The target is a bacterial MmcQ/YjbR family DNA-binding protein: MDLILSFVADHLSWLWRGGRFQITDSRADRSNGGDGLLVVESEGLRIRFTCDRRQLMADVQPVQDPGDWYSIDLLRRLWTGRPESSALLDASYARFLQLHLDEIEDLLAGEGWPAARARLRELRVQRSKELFG

The starting design is a minibinder of 73 residues: SMPELRSRAERLMIKLQAAGMRNPGMADEFYEVIMKMKEFIVNLDELSEAEVERKLAELAEMVEALIEEARRQ

Modelled complex:
Amino acid sequence: MDLILSFVADHLSWLWRGGRFQITDSRADRSNGGDGLLVVESEGLRIRFTCDRRQLMADVQPVQDPGDWYSIDLLRRLWTGRPESSALLDASYARFLQLHLDEIEDLLAGEGWPAARARLRELRVQRSKELFG
Amino acid sequence: SMPELRSRAERLMIKLQAAGMRNPGMADEFYEVIMKMKEFIVNLDELSEAEVERKLAELAEMVEALIEEARRQ
């Protein structure tokens, strides 16, 4: 949990400045040295932060379709068309979220979501082939 | 114990950040206290159990005062 809370404080200050997001879930796991989960939610977008074995990750989910989570590297790959070298959450992913937040929420909350979901699933398969061959 | 004190510090930080999200008109005030709380959590292992307990009580008072001020807005 400490890594999640520190990252949000250092890189995601826009979460509390904009009045747009609320914390909707939080969980700390003491047995794994500060592992945890934090979910923030706007009208159309959920962002989940997880720490597992001190590796910090982020995933997104549309409020309208809570069936699955899509990692931040797949989301940025959807935007850029370029494969990512890491899915670990860092300052550059935080800036990507800040810069494109409205567009991301509009896509996930809008009529274009089924097509975007299909593309994200394709990218997930492509990433798996790139990693495991 | 230190695990309990760390857990209390983390819950206080979650409470603080949640209150900041609810009160965007006081974002600068919340940011200042959030950064104090972050520094405390990051350096918690450098302090004795007694020092952590005293600092946590101090920070909890700051957080409660800030939340009360926000309610009056």

The site on the target combines helical residues, including D2, L5, A9, D10, W16 and R17, with loop and strand residues from G19 to S26, so it offers both hydrophobic surface and charged groups. The binder meets it with the first two of its three helices and the loop between them. Every structure here is computed, and every effect on binding is judged from the modelled interface rather than measured.

Trial 1. What does R22Y/I34W do to the starting design?

Result: The pair is predicted to impair binding severely. The binder's R22, at the end of helix 1, only grazes target Q22, while I34 in helix 2 rests against target A9 and W16. The variant cannot be placed reliably on the target. Tryptophan may be too bulky for the space isoleucine fills, though the two mutations are not tested apart.

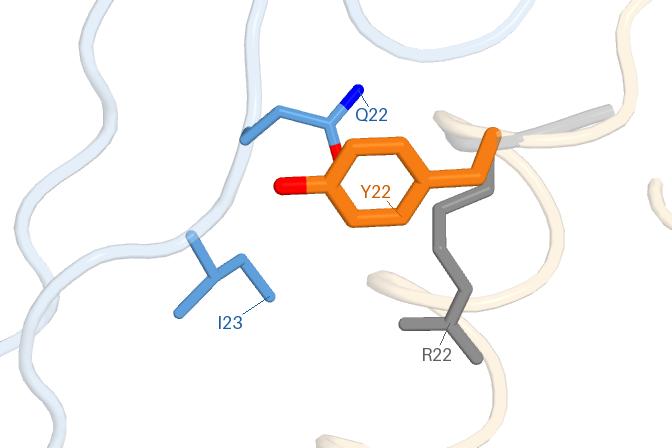
R22Y is overlaid on the earlier design's pose near target Q22 and I23, with the old side chain gray, the new one orange and target residues blue. Only one of the repeated predictions is pictured each time, with dashes for its possible hydrogen bonds; the text follows the consensus of the predictions, so the two can differ.

Trial 2. How does the starting design respond to E10Q/A18S/Y31T?

Result: These mutations are predicted to improve binding greatly, and all three are carried forward. In helix 1, the binder's E10 lies against target M1 and L5, with its negative charge close to that of target D2. Q10 keeps the packing and hydrogen bonds to D2, plausibly turning a repulsion into an attraction. In helix 2, Y31 leans on target S13 and W16, whereas the smaller T31 hydrogen bonds to target W16 and R17. Binder position 18 just brushes target Q22 and I23 as either alanine or serine. The new polar contacts could explain the gain, but no single mutation can claim it.

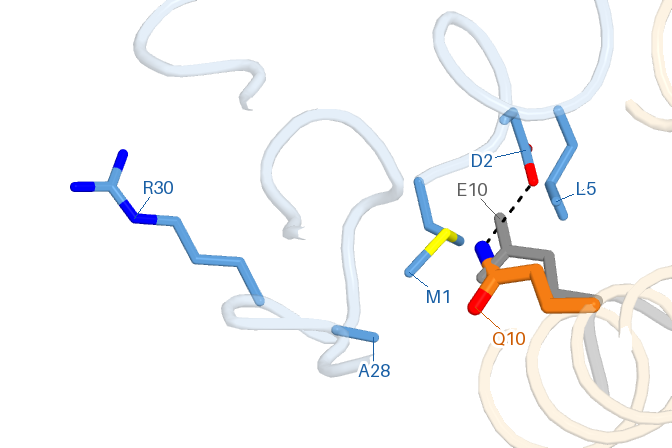
E10Q is shown with target M1, D2 and L5.

Trial 3. What happens when M21S/T31E is added to the best design so far?

Result: Predicted binding is badly impaired. The binder's M21, late in helix 1, nestles among target L15, W16, F21, Q22, I23 and V40, and its backbone hydrogen bonds to Q22. No convincing complex emerges for the variant. Serine probably leaves that largely hydrophobic patch unfilled, and glutamate may not reproduce the hydrogen bonds of T31, even with the positive target R17 nearby.

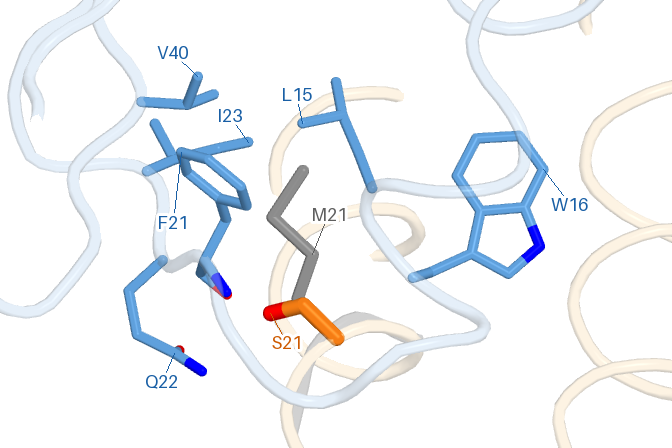
M21S is laid onto the earlier pose among target L15, W16, F21 and I23.

Trial 4. What about G20P alone?

Result: This one mutation is predicted to impair binding sharply. The binder's G20 hardly reaches target W16, so lost contacts do not explain why the variant's position becomes uncertain. A likelier cause is the backbone: proline lacks the amide hydrogen a helix uses, and could distort helix 1 right beside M21.

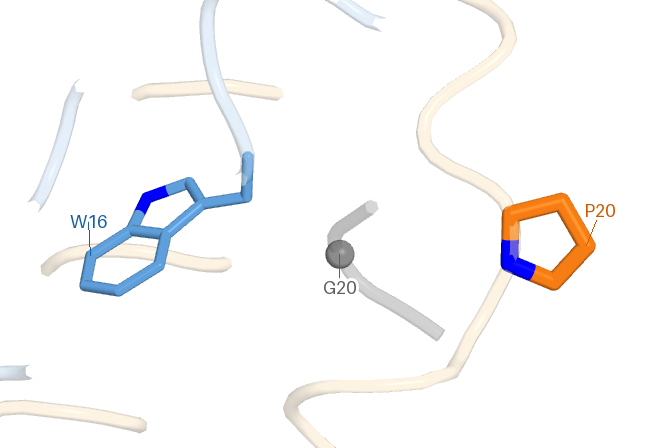
G20P is superimposed on the earlier pose beside target W16.

Trial 5. Where does Q10N/A27E/D28K take the design?

Result: The combination is predicted to impair binding heavily. At the start of helix 2, the binder's A27 touches target R17, and D28 forms a salt bridge with it. Lysine at 28 would face that arginine with a like charge, while asparagine at 10, one carbon shorter than glutamine, might fall short of target D2. Both are inferences, since the variant has no dependable pose.

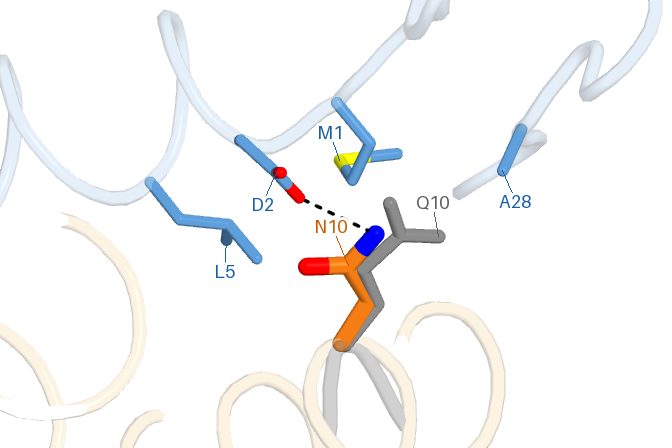
Q10N appears alongside target M1, D2 and L5.

Trial 6. What is the effect of K38R/E39D, which preserves both charges?

Result: It is predicted to improve binding, and both mutations join the best design so far. In helix 2, R38 does what K38 does, lying against target S6, A9 and D10 and forming a salt bridge with D10. Binder position 39 has no lasting contact either way. Arginine's broad guanidinium group may pair better with the carboxylate, but the unchanged contacts leave the cause open.

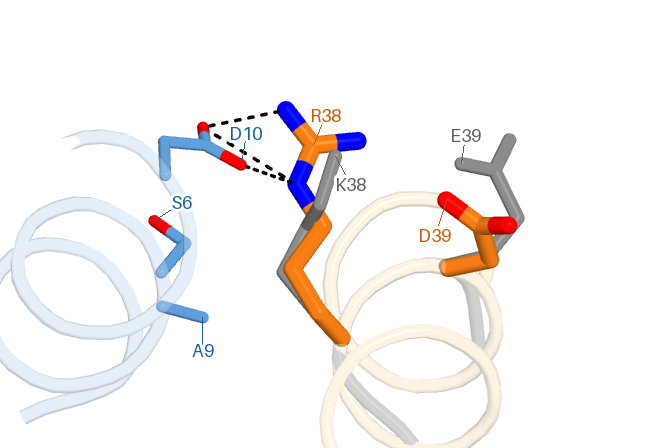
K38R/E39D is shown with target S6, A9 and D10.

Trial 7. How does R6N/I14F, both in helix 1, fare?

Result: The prediction is for greatly impaired binding. The binder's R6 forms a salt bridge with target D2, whereas N6 holds no steady contact. I14 touches target M1 and L5, and F14 instead meets L5, I23 and S26. The binder's Q10 also loses its hydrogen bond to D2 and its packing against M1 and L5. This end of the interface appears to loosen, through either mutation or both.

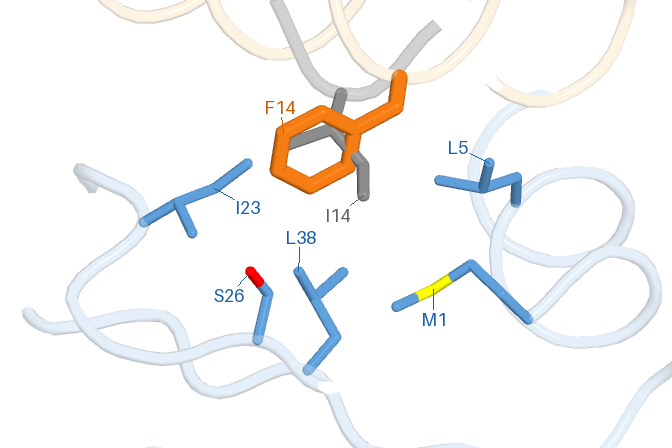
I14F is drawn among target M1, L5, I23 and S26.

Trial 8. What follows from R38N?

Result: On its own, it is predicted to impair binding drastically, and the model no longer settles on a bound arrangement. Asparagine is short and neutral, so it cannot replace the salt bridge to target D10 and probably covers less of S6 and A9. Lysine and arginine both make these contacts, suggesting that length and positive charge matter here.

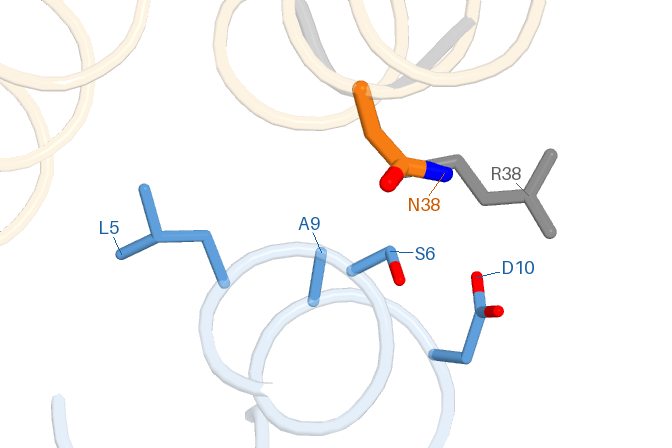
R38N is overlaid on the earlier pose near target S6, A9 and D10.

Trial 9. What should we expect of R6Y/G20A/M21P?

Result: Together they are predicted to impair binding severely, leaving no trustworthy model of the complex. Tyrosine lacks the charge that pairs the binder's R6 with target D2. Proline at 21 would give up methionine's reach into the hydrophobic patch and might disturb the backbone hydrogen bond to target Q22. In this company, G20A cannot be judged.

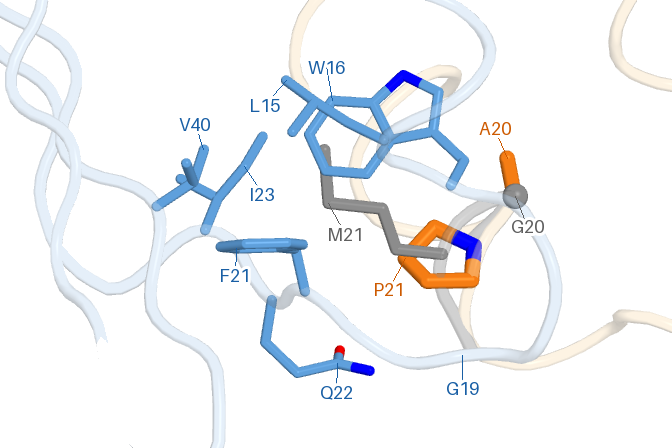
M21P and G20A are shown with target L15, W16, F21, Q22 and I23.

Trial 10. And if the mutations are S18Y/M21L/A27Q?

Result: Predicted binding is again strongly impaired, and the binder's placement is unresolved. Leucine keeps position 21 hydrophobic, but its branched shape may not fit around target W16, F21 and I23 as flexible methionine does. Alternatively, the larger Y18 could crowd target Q22 and I23, or Q27 could crowd target R17. Leucine itself is therefore not ruled out.

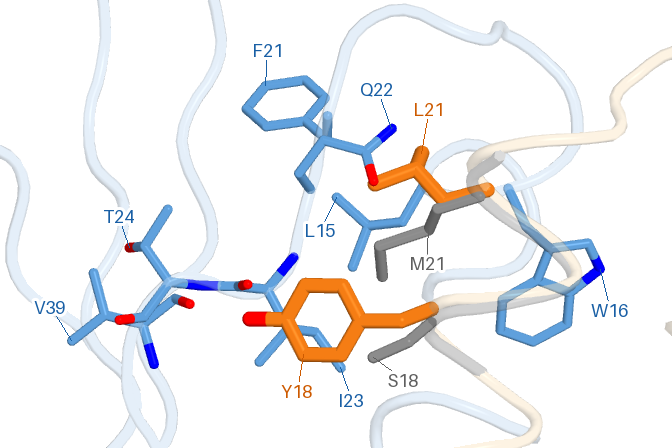
M21L and S18Y are laid onto the earlier pose near target W16, F21, Q22 and I23.

Trial 11. What does I14F do when the binder keeps R6?

Result: Even alone, I14F is predicted to impair binding greatly, this time without a reliable pose. The loss in trial 7 thus need not depend on R6N. The rigid ring presumably fits poorly where isoleucine sits against target M1 and L5.

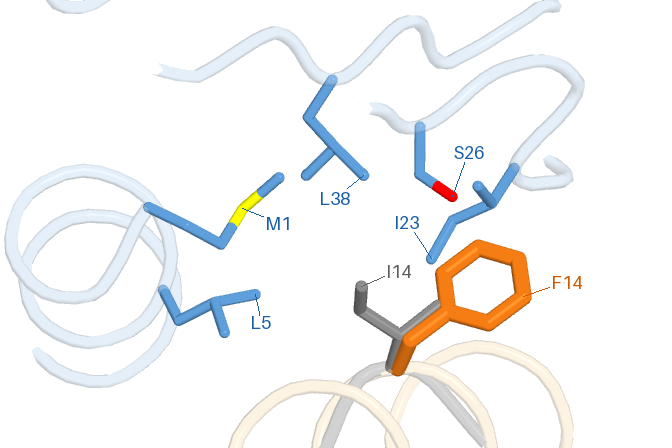
I14F is superimposed on the earlier pose beside target M1, L5, I23 and S26.

Trial 12. How does P3A/A27S/D28E compare with the best design so far?

Result: It is predicted to impair binding. The binder's S27 still touches target R17, but E28 no longer makes the salt bridge that D28 makes with it. A3 only skims target N32, and the binder's R6 adds packing against target D2. The missing bridge is the likeliest cause, suggesting that a charge also needs a side chain of suitable length.

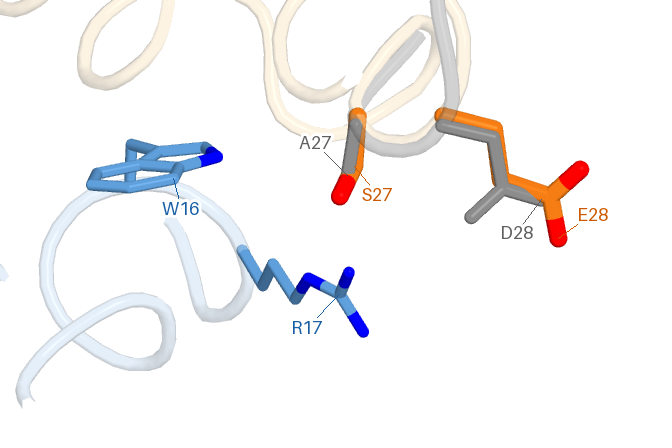
A27S/D28E is shown next to target W16 and R17.

Trial 13. What comes of I34W/I41N in helix 2?

Result: This pair is predicted to impair binding by a wide margin, and no clear binding mode remains. The binder's I34 packs against target A9 and W16, and I41 against target D2. Both variants containing W34 fare badly, which fits the idea of crowding. Neither isolates it, however, and the polar N41 may also cost packing.

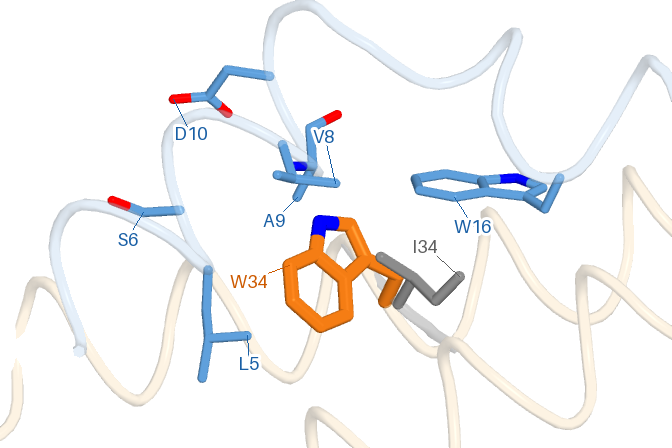
I34W is overlaid on the earlier pose among target L5, V8, A9 and W16.

Trial 14. Which way does M13F move the prediction?

Result: Phenylalanine here is predicted to impair binding. Either side chain at this helix 1 position contacts target L5. Elsewhere, the binder's Q17 gains target V8 and M21 gains target V40, while Q10 loses its hold on L5. The ring may shift the helix a little, though the contacts do not clearly explain the loss.

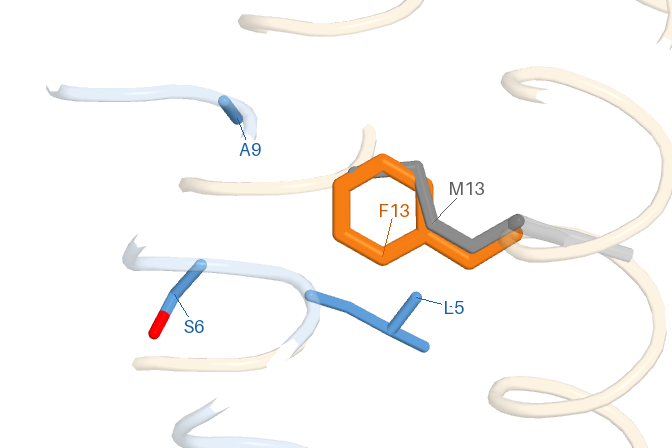
M13F is drawn with target L5, S6 and A9.

Trial 15. What happens with V42R in helix 2?

Result: The mutation is predicted to impair binding. The binder's V42 scarcely meets target S6, whereas R42 forms a salt bridge with target D10, so contacts alone would suggest a gain. Since the binder's R38 already pairs with D10, a second arginine may add little while bringing like charges together.

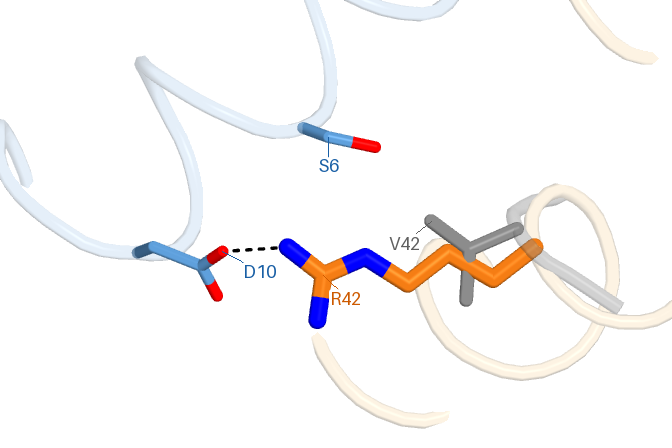
V42R appears beside target S6 and D10.

Trial 16. What if helix 1 takes Q17L?

Result: Leucine is predicted to improve binding and is carried forward. The binder's Q17 hydrogen bonds to the backbone of target L5 and touches W16. L17 gives up that bond and packs against target V8 and W16. Meanwhile the binder's T31 gains packing on W16, and I14 loses contact with L5. This hydrophobic spot apparently rewards a nonpolar side chain more than a hydrogen bond, perhaps because burying an amide is costly.

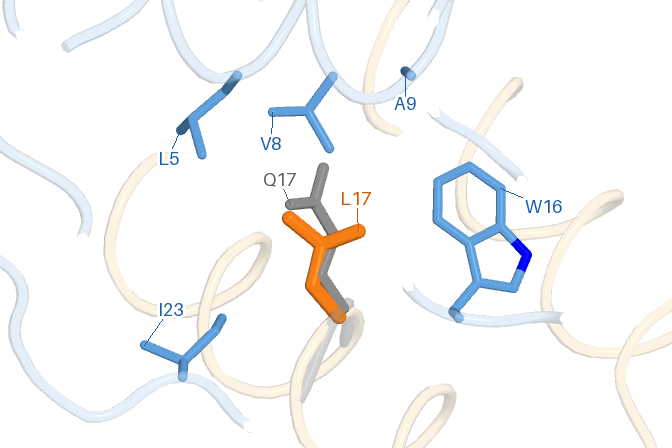
Q17L is shown among target L5, V8, A9 and W16.

Trial 17. What difference does I14L/M62E make?

Result: Predicted binding is essentially unchanged, and the mutations are not kept. The binder's I14 touches target M1 and S26, while L14 touches L5 and S26. Position 62, in helix 3, makes no persistent contact as either residue. Position 14 seems to tolerate an aliphatic side chain of the same size, unlike the larger phenylalanine.

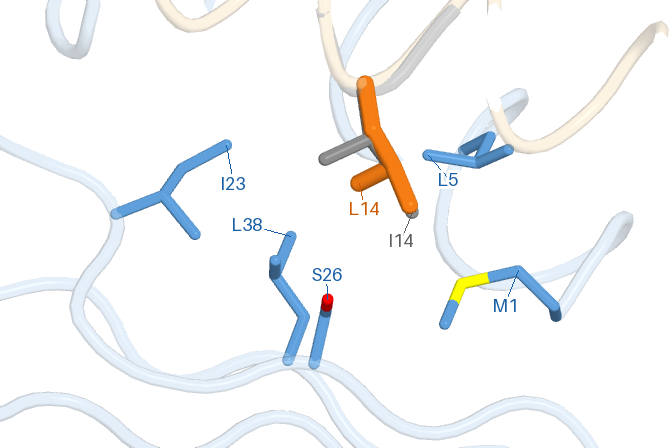
I14L is drawn with target M1, L5, I23 and S26.

The best design overall comes from trial 16 and carries E10Q/Q17L/A18S/Y31T/K38R/E39D, which together are predicted to improve binding greatly over the start, with a confidently modelled interface.

Its sequence is: SMPELRSRAQRLMIKLLSAGMRNPGMADEFTEVIMKMRDFIVNLDELSEAEVERKLAELAEMVEALIEEARRQ

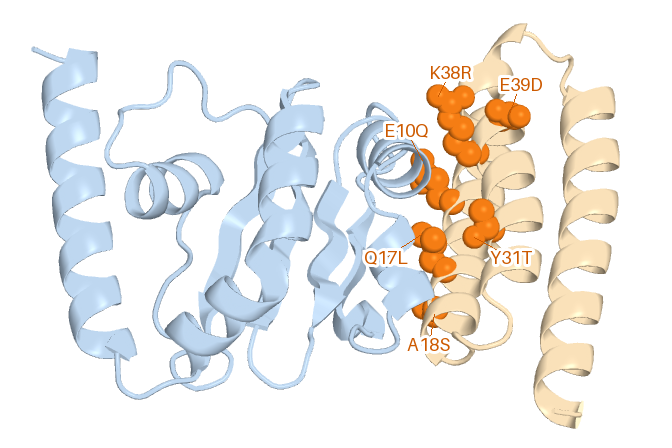
The whole final complex is shown with the target pale blue, the binder pale orange and the side chains that differ from the start as orange spheres.

So what does this target want from a binder? The predictions favor a hydrophobic center of flexible or aliphatic side chains: methionine at binder position 21 in the patch around target L15, W16, F21 and I23, leucine at 17 against V8 and W16, and isoleucine at 34 against A9 and W16. Methionine at 13 and isoleucine or leucine at 14 extend that surface.

Around this center, they favor matched polar partners: the binder's R6 and neutral Q10 for target D2, its R38 for target D10, its D28 for target R17, and its T31 for target W16 and R17.

Single mutations argue against phenylalanine at 13 or 14, proline at 20, short, neutral asparagine at 38 and an extra arginine at 42. Less certainly, because the mutations come in groups, the predictions also disfavor an acid at 10, tryptophan at 34, and replacing the binder's R6, M21 or D28.